# Side-chain chemistry at the interface of a minibinder and a Bola-like protein

The site on this Bola-like protein posed a problem of mixed chemistry. Its helices and strand presented lysines, an arginine and histidines alongside hydrophobic groups and exposed backbone, so a binder had to cover nonpolar surface while satisfying the polar groups around it. The starting point was a helical minibinder of 76 residues.

Target sequence: MDALTADYLHKVIAERLEANLVQVQDMSGGCGLAFAVIIVSPIFQGKNKLMRHRLVNNALKQEMNSIHAFTQKVFTPEEWELQKVNYEN

Starting binder: QSEAEIAKEWIEQQAIELLEEIEEAGEDVEPEEIFDYFEPIIDDYFKRIGDPELAKELKEKVKKIIKEFVEKRKNQ

All structures and binding changes described here were computed from predicted interfaces, and none was measured. Each trial modified the current lead, the best design up to that point, and was compared with it.

## 1. I22->D, V29->I and Y37->H

The variant with I22->D, V29->I and Y37->H underperformed the current lead in predicted binding. On the binder's second helix, Y37 had lain against target L50, H53, R54 and N57, hydrogen bonding to the last; the smaller histidine no longer reached N57. D22 gave up a marginal contact with target K49. In the binder's loop, I29 added target N48 and K49 to its L50 contact, but neighbouring E27 lost its hold on both. Either loss could have contributed.

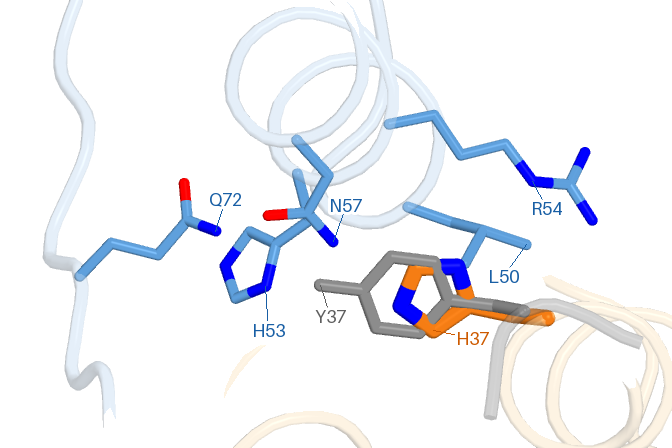
Y37->H beside target L50, H53, R54 and N57, with the old side chain gray, the new one orange and target residues blue. Only one of the repeated predictions is pictured each time, with dashes for its possible hydrogen bonds; the text counts only contacts that most of the models share.

## 2. A7->I, E27->A and E33->I

With A7->I, E27->A and E33->I, the binder performed far worse against the target than the current lead in the model. No reliable complex emerged. Binder E27 had hydrogen bonded to the backbone of target K49, E33 had used its own backbone to bond to target R54, and A7 had grazed target H68. Removing two acids beside basic residues plausibly weakened electrostatic attraction.

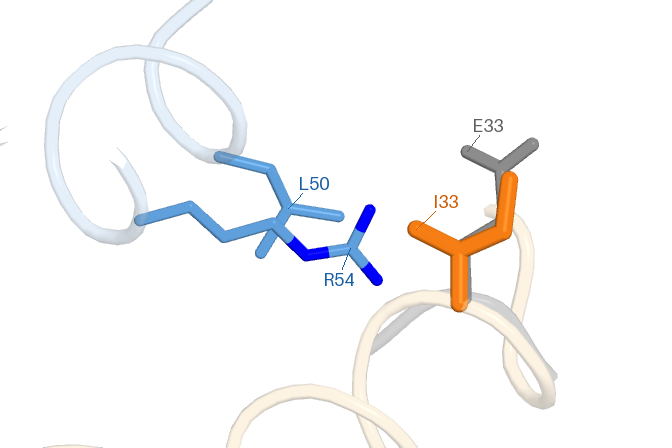
E33->I near target L50 and R54, with the variant laid onto the earlier design's pose.

## 3. E3->L

The binder bearing E3->L was predicted to stick about as well as the current lead, which was retained. Near the start of the first helix, leucine rested against target H68 as glutamate had, although binder V29 lost contact with target L50. The charge at position 3 appeared dispensable.

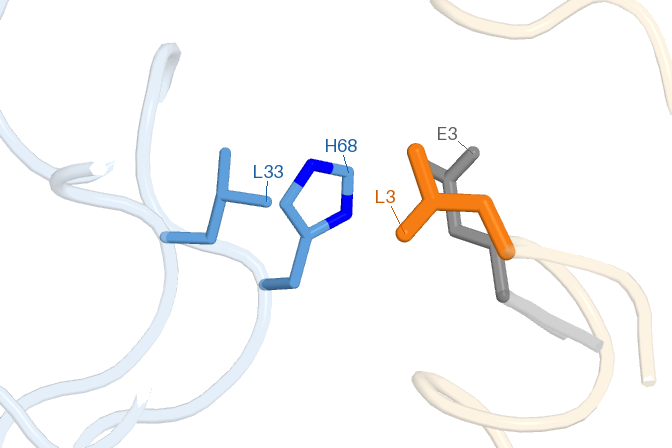
E3->L beside target H68 and L33.

## 4. E27->N, E33->R and I34->M

Combining E27->N, E33->R and I34->M left predicted binding far below that of the current lead. The binder could not be placed with confidence. Asparagine shortened and neutralised the loop residue that had engaged target N48 and K49, while arginine put a positive, possibly repulsive, charge near target R54. Binder I34 had only brushed target L50.

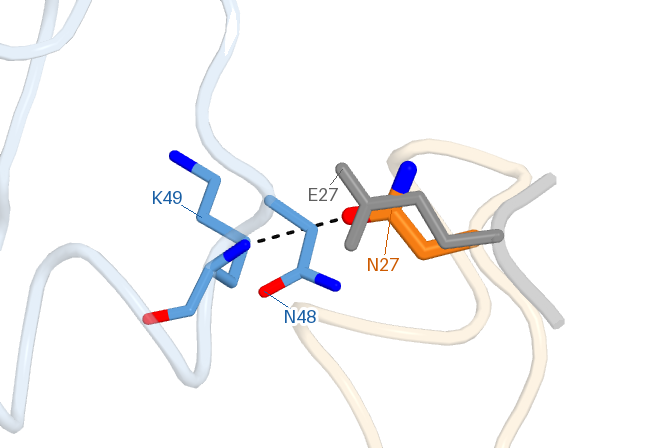
E27->N beside target N48 and K49.

## 5. L18->P, E21->L and E33->D

The L18->P, E21->L and E33->D variant performed far worse than the current lead in the prediction. Its placement was uncertain. On the first helix, L18 had covered target K49 and H53, and E21 had formed a hydrogen bond to H53 and a salt bridge to target K73. Leucine could make neither bond, and proline probably distorted the helix, obscuring any effect of the conservative change at 33.

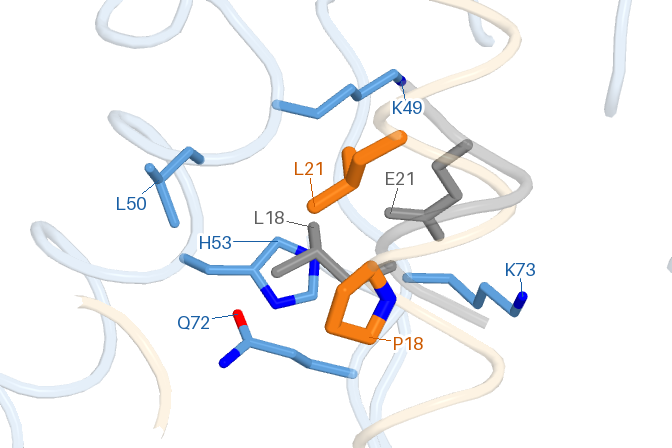
L18->P and E21->L near target K49, H53 and K73, with the variant laid onto the earlier design's pose.

## 6. L18->A, E27->L and V29->T

The binder bearing L18->A, E27->L and V29->T was expected to stick far less well than the current lead. The model settled on no dependable arrangement. Alanine removed nonpolar bulk facing target K49 and H53, threonine brought a hydroxyl beside target L50, and leucine replaced the loop's acid near K49. All three replacements of binder E27 had now fared badly, though none was tested alone.

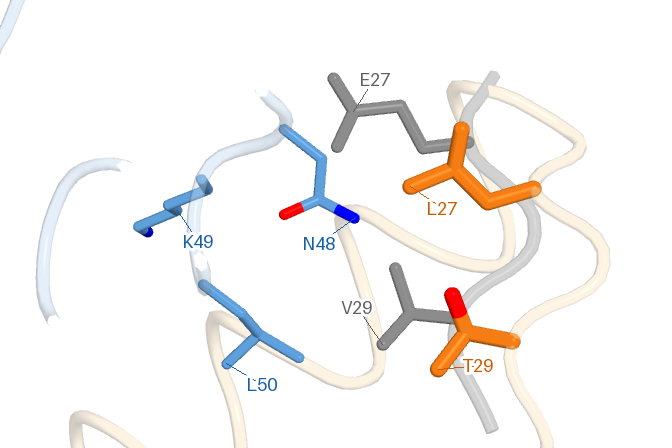
E27->L and V29->T beside target N48, K49 and L50.

## 7. E3->L, I34->W and Y37->E

Predicted binding with E3->L, I34->W and Y37->E fell far short of the current lead. No credible binding geometry was found. Since E3->L alone had been neutral, suspicion fell on the second helix, where tryptophan may have crowded target L50 and glutamate removed the ring spanning target L50 to N57.

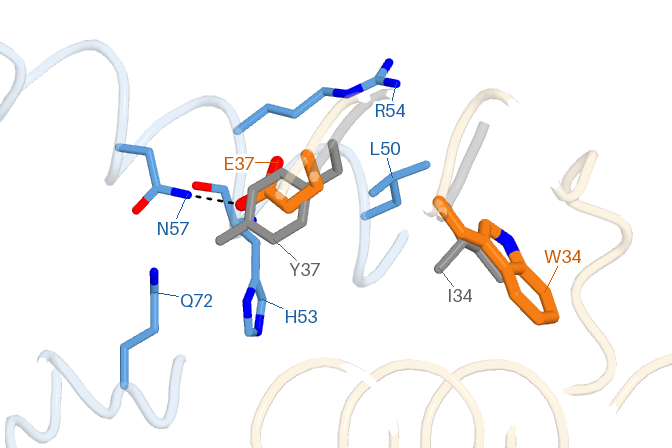
Y37->E and I34->W near target L50, H53, R54 and N57.

## 8. D36->H and Y37->K

Against the target, the D36->H and Y37->K variant was computed to perform far worse than the current lead. The complex was again poorly defined. Binder D36 had made no lasting contact, making the exchange of a ring for a flexible cation beside target R54 the likelier cause, although losing the acid may also have mattered.

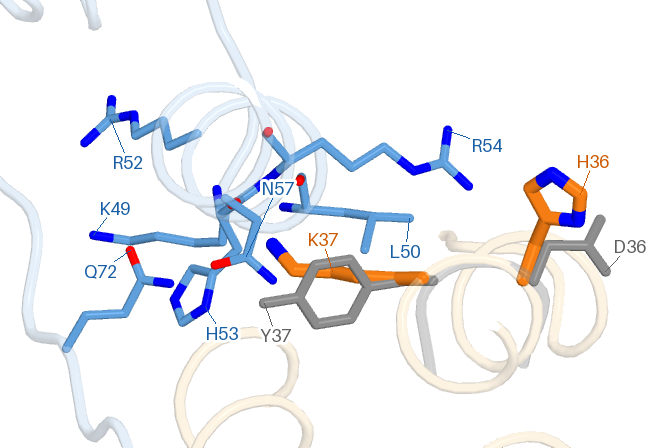
Y37->K and D36->H near target L50, H53, R54 and N57, with the variant laid onto the earlier design's pose.

## 9. E33->D and Y45->K

The binder bearing E33->D and Y45->K was predicted to stick better than the current lead, and replaced it. D33 preserved both the charge and the backbone hydrogen bond to target R54. Further along the second helix, Y45 had leaned on target H68, whereas K45 hydrogen bonded to the backbone of target I67, a natural partner for its amine. Binder A25 also gained contact with target K49. The new bond was a plausible but unisolated source of the gain.

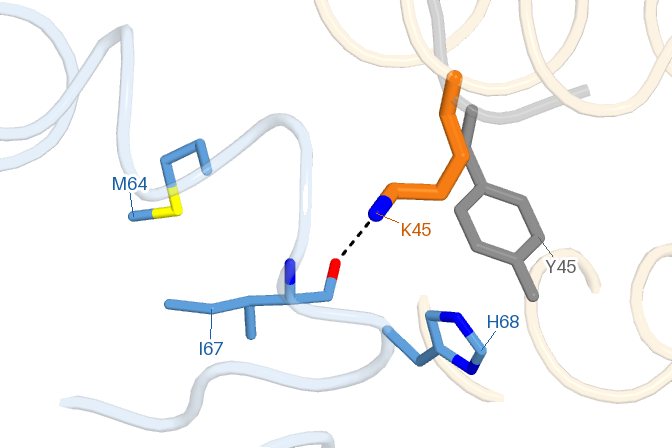
Y45->K beside target M64, I67 and H68.

## 10. E17->N, E21->D and Y37->F

The variant with E17->N, E21->D and Y37->F outperformed the current lead in predicted binding, and all three substitutions were carried forward. Binder E17 had scarcely reached target T71; N17 settled against it and hydrogen bonded to the backbone of target Q72. The shorter D21 kept the bond to target H53 and moved its salt bridge from K73 to K49. F37 retained only target L50 and R54, while binder W10 shifted from target A69 and F70 towards M64 and I67. The new polar pairings may have outweighed the reduced coverage at 37.

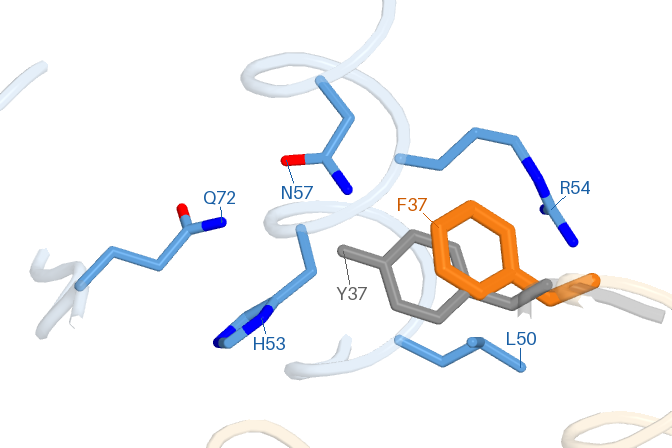
Y37->F beside target L50, H53, R54 and N57.

## 11. E20->Q

The E20->Q variant performed on par with the current lead in the model and was not adopted. On the first helix, glutamate had lacked a stable partner and glutamine merely grazed target K73, consistent with a peripheral position.

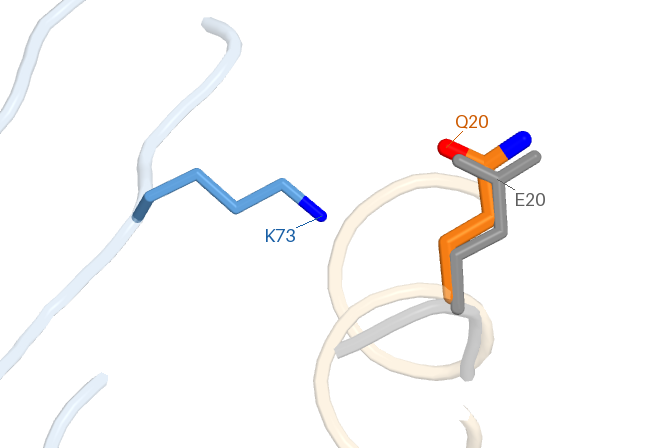
E20->Q near target K73.

## 12. I6->Q, D21->Y and V29->N

The binder bearing I6->Q, D21->Y and V29->N was predicted to stick far less well than the current lead. Y21 lay against target K49, H53 and K73 and bonded to the V74 backbone, but forfeited the K49 salt bridge and H53 hydrogen bond. Q6 largely withdrew from target H68, and N29 set a polar amide against target L50. The ring's broader reach apparently did not compensate for these poorer chemical matches.

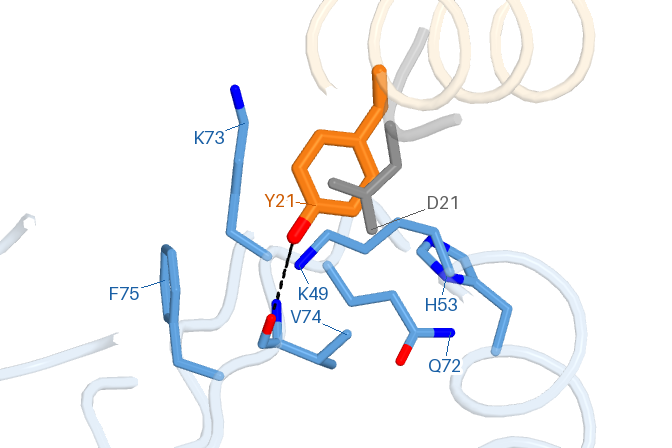
D21->Y among target K49, H53, K73 and V74.

## 13. W10->G

The W10->G variant surpassed the current lead in predicted binding and took its place. On the first helix, tryptophan had contacted target M64, I67 and H68; glycine hardly met H68 and A69. Binder Q13 lost its contacts, but Q14 gained target F70, F37 gained target H53, and K45 added a hydrogen bond to the target M64 backbone. Although glycine usually destabilises helices, removing the bulky indole may have let both helices seat better.

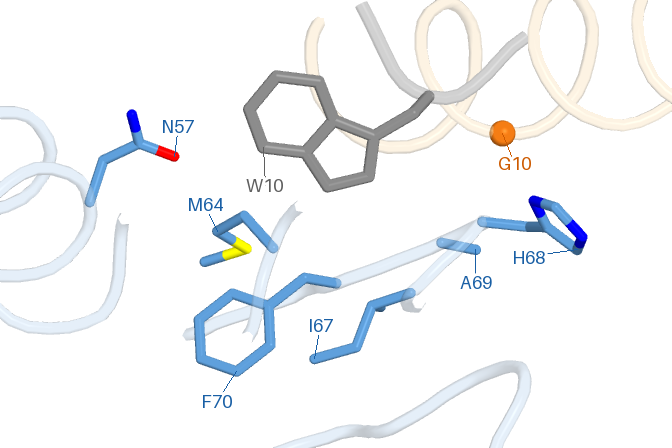
W10->G near target M64, I67, H68 and A69.

## 14. I22->H and D33->N

With I22->H and D33->N, the binder performed worse than the current lead in the prediction. H22 turned a faint contact with target K49 into a firm one and bonded to the target L50 backbone, while binder I34 replaced V29 against L50. N33, like D33 by this stage, only skirted target L50 and R54. The contacts did not explain the decline, though lost negative charge near R54 was one possibility.

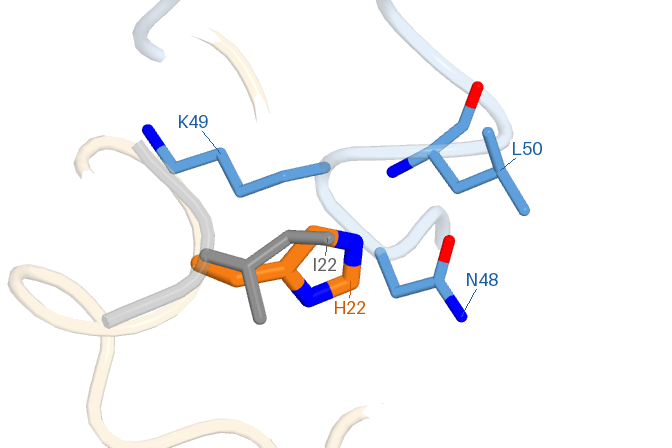
I22->H beside target N48, K49 and L50.

## 15. N17->G

The binder bearing N17->G was expected to stick about as well as the current lead, so asparagine stayed. Glycine surrendered the contact with target T71 and the bond to the Q72 backbone, while binder D21 gained a bond to the target V74 backbone. The N17 interactions therefore seemed replaceable.

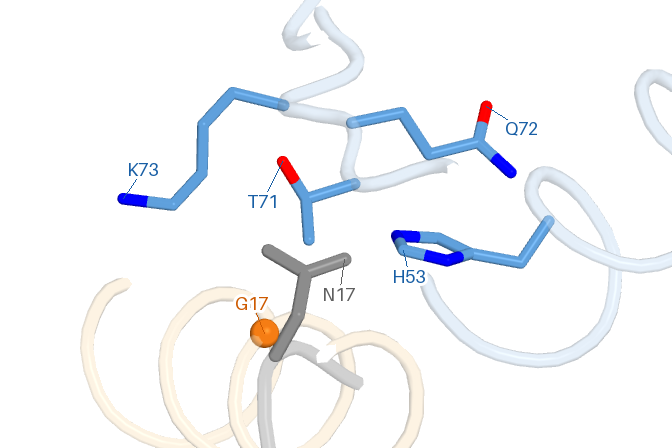
N17->G near target T71, Q72 and K73.

## 16. L18->I, F37->K and R48->A

Predicted binding with L18->I, F37->K and R48->A was far poorer than that of the current lead. I18 kept leucine's contacts with target L50 and H53. K37 lost target N57 and again placed a cation beside R54, while A48 abandoned arginine's bond to the target N65 backbone. Binder V29 also left L50. Both second-helix changes were plausible causes.

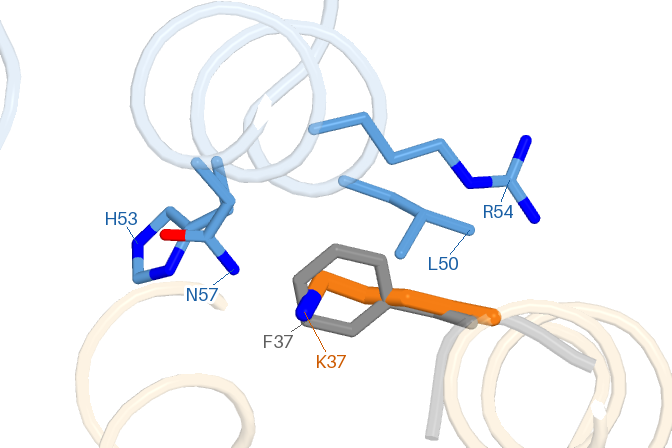
F37->K beside target L50, H53, R54 and N57.

## 17. Q14->D and K45->W

Against the target, the Q14->D and K45->W variant was modelled as far worse than the current lead. D14 maintained contact with target F70 and added a bond to its backbone. W45 rested on target N65 and H68 but lost lysine's bonds to the M64 and I67 backbone. Together with trial 9, this suggested that an amine suited this position better than a ring.

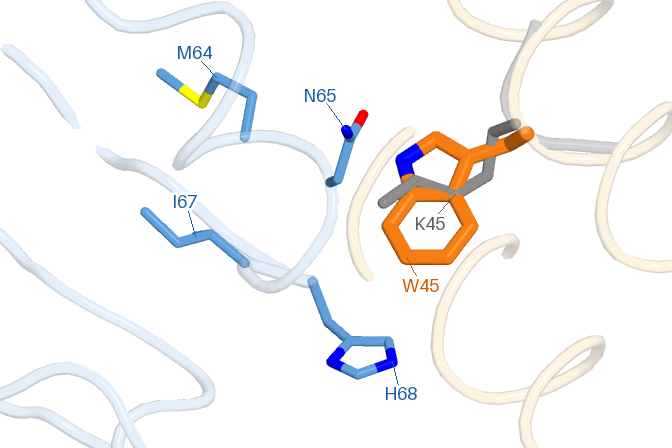
K45->W beside target M64, N65, I67 and H68.

## 18. N17->D and D21->E

The binder bearing N17->D and D21->E was predicted to stick less well than the current lead. D17 still touched target T71 but, lacking an amide donor, lost the Q72 backbone bond. E21 kept aspartate's interactions and also reached target K73 and V74, while the K73 salt bridge passed from binder E24 to E20. Because glycine had been tolerated at 17, the missing bond alone was an unlikely explanation; crowding of negative charges may have contributed.

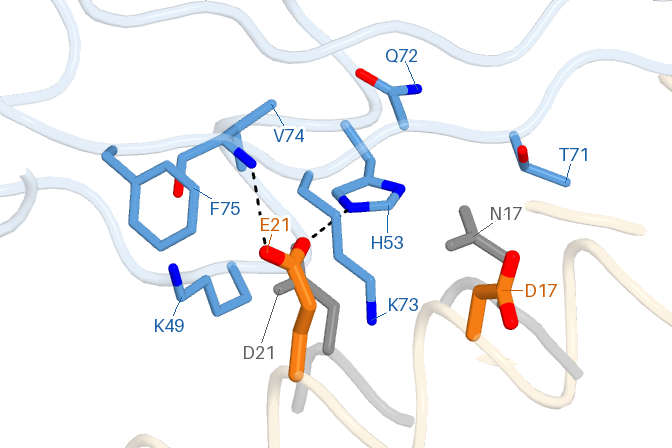
D21->E and N17->D near target K49, H53, T71, Q72 and K73.

## 19. I6->M and F37->Y

The variant with I6->M and F37->Y outperformed the current lead in predicted binding and was adopted. M6 lay against target H68 as isoleucine had. The restored tyrosine kept the ring's contacts with target L50, H53, R54 and N57, and its hydroxyl allowed a hydrogen bond to the H53 backbone. That bond offered a reasonable explanation, although methionine may have shared the credit.

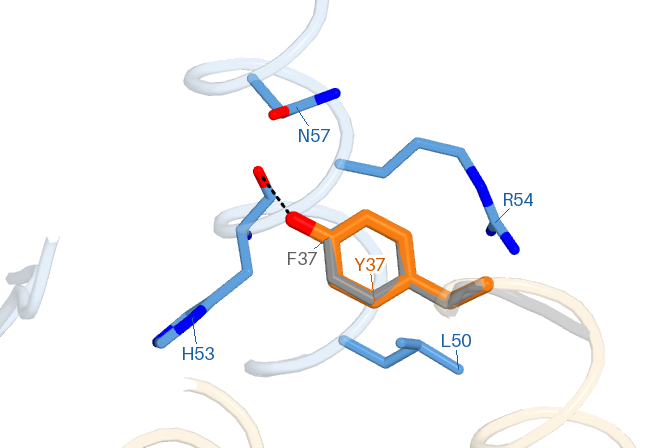
F37->Y beside target L50, H53, R54 and N57.

## The resulting design and the preferences of the site

The best design came from trial 19 and differed from the start by I6->M, W10->G, E17->N, E21->D, E33->D and Y45->K. Its interface was confidently modelled, and its predicted binding was far better than that of the starting binder.

Final binder: QSEAEMAKEGIEQQAINLLEDIEEAGEDVEPEDIFDYFEPIIDDKFKRIGDPELAKELKEKVKKIIKEFVEKRKNQ

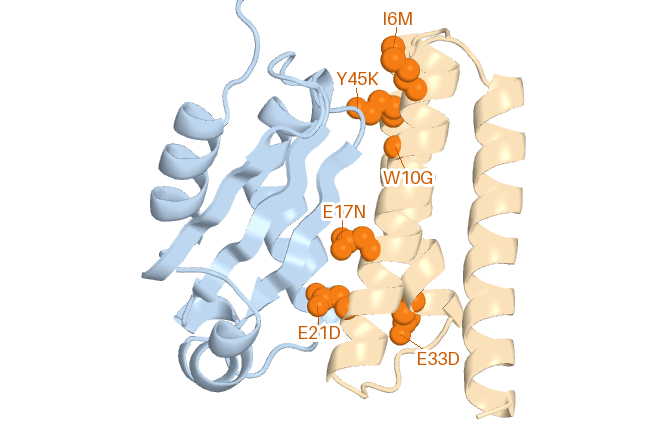
The final complex, with the target pale blue, the binder pale orange and side chains that differ from the start as orange spheres.

The predictions favored a tyrosine or phenylalanine ring at binder position 37, across target L50 to N57, with nonpolar L18 and V29 beside target L50. Acids bordered this patch: D21 paired with target K49 and H53, E24 with K73, and E27 with the K49 backbone, while position 33 stayed acidic near R54. Exposed target backbone was met by hydrogen-bond donors, notably K45 at M64 and I67, and Q14 at F70. Nonpolar M6 covered target H68, and R48 lay against target N65. Positions 3, 17 and 20 each tolerated a single substitution.

The clearest preference, shown by an isolated substitution, was for glycine over tryptophan at position 10. On the weaker evidence of combined substitutions, the predictions argued against a charge at 37, a ring at 45, proline at 18, and removal of the acids at 21, 27 or 33.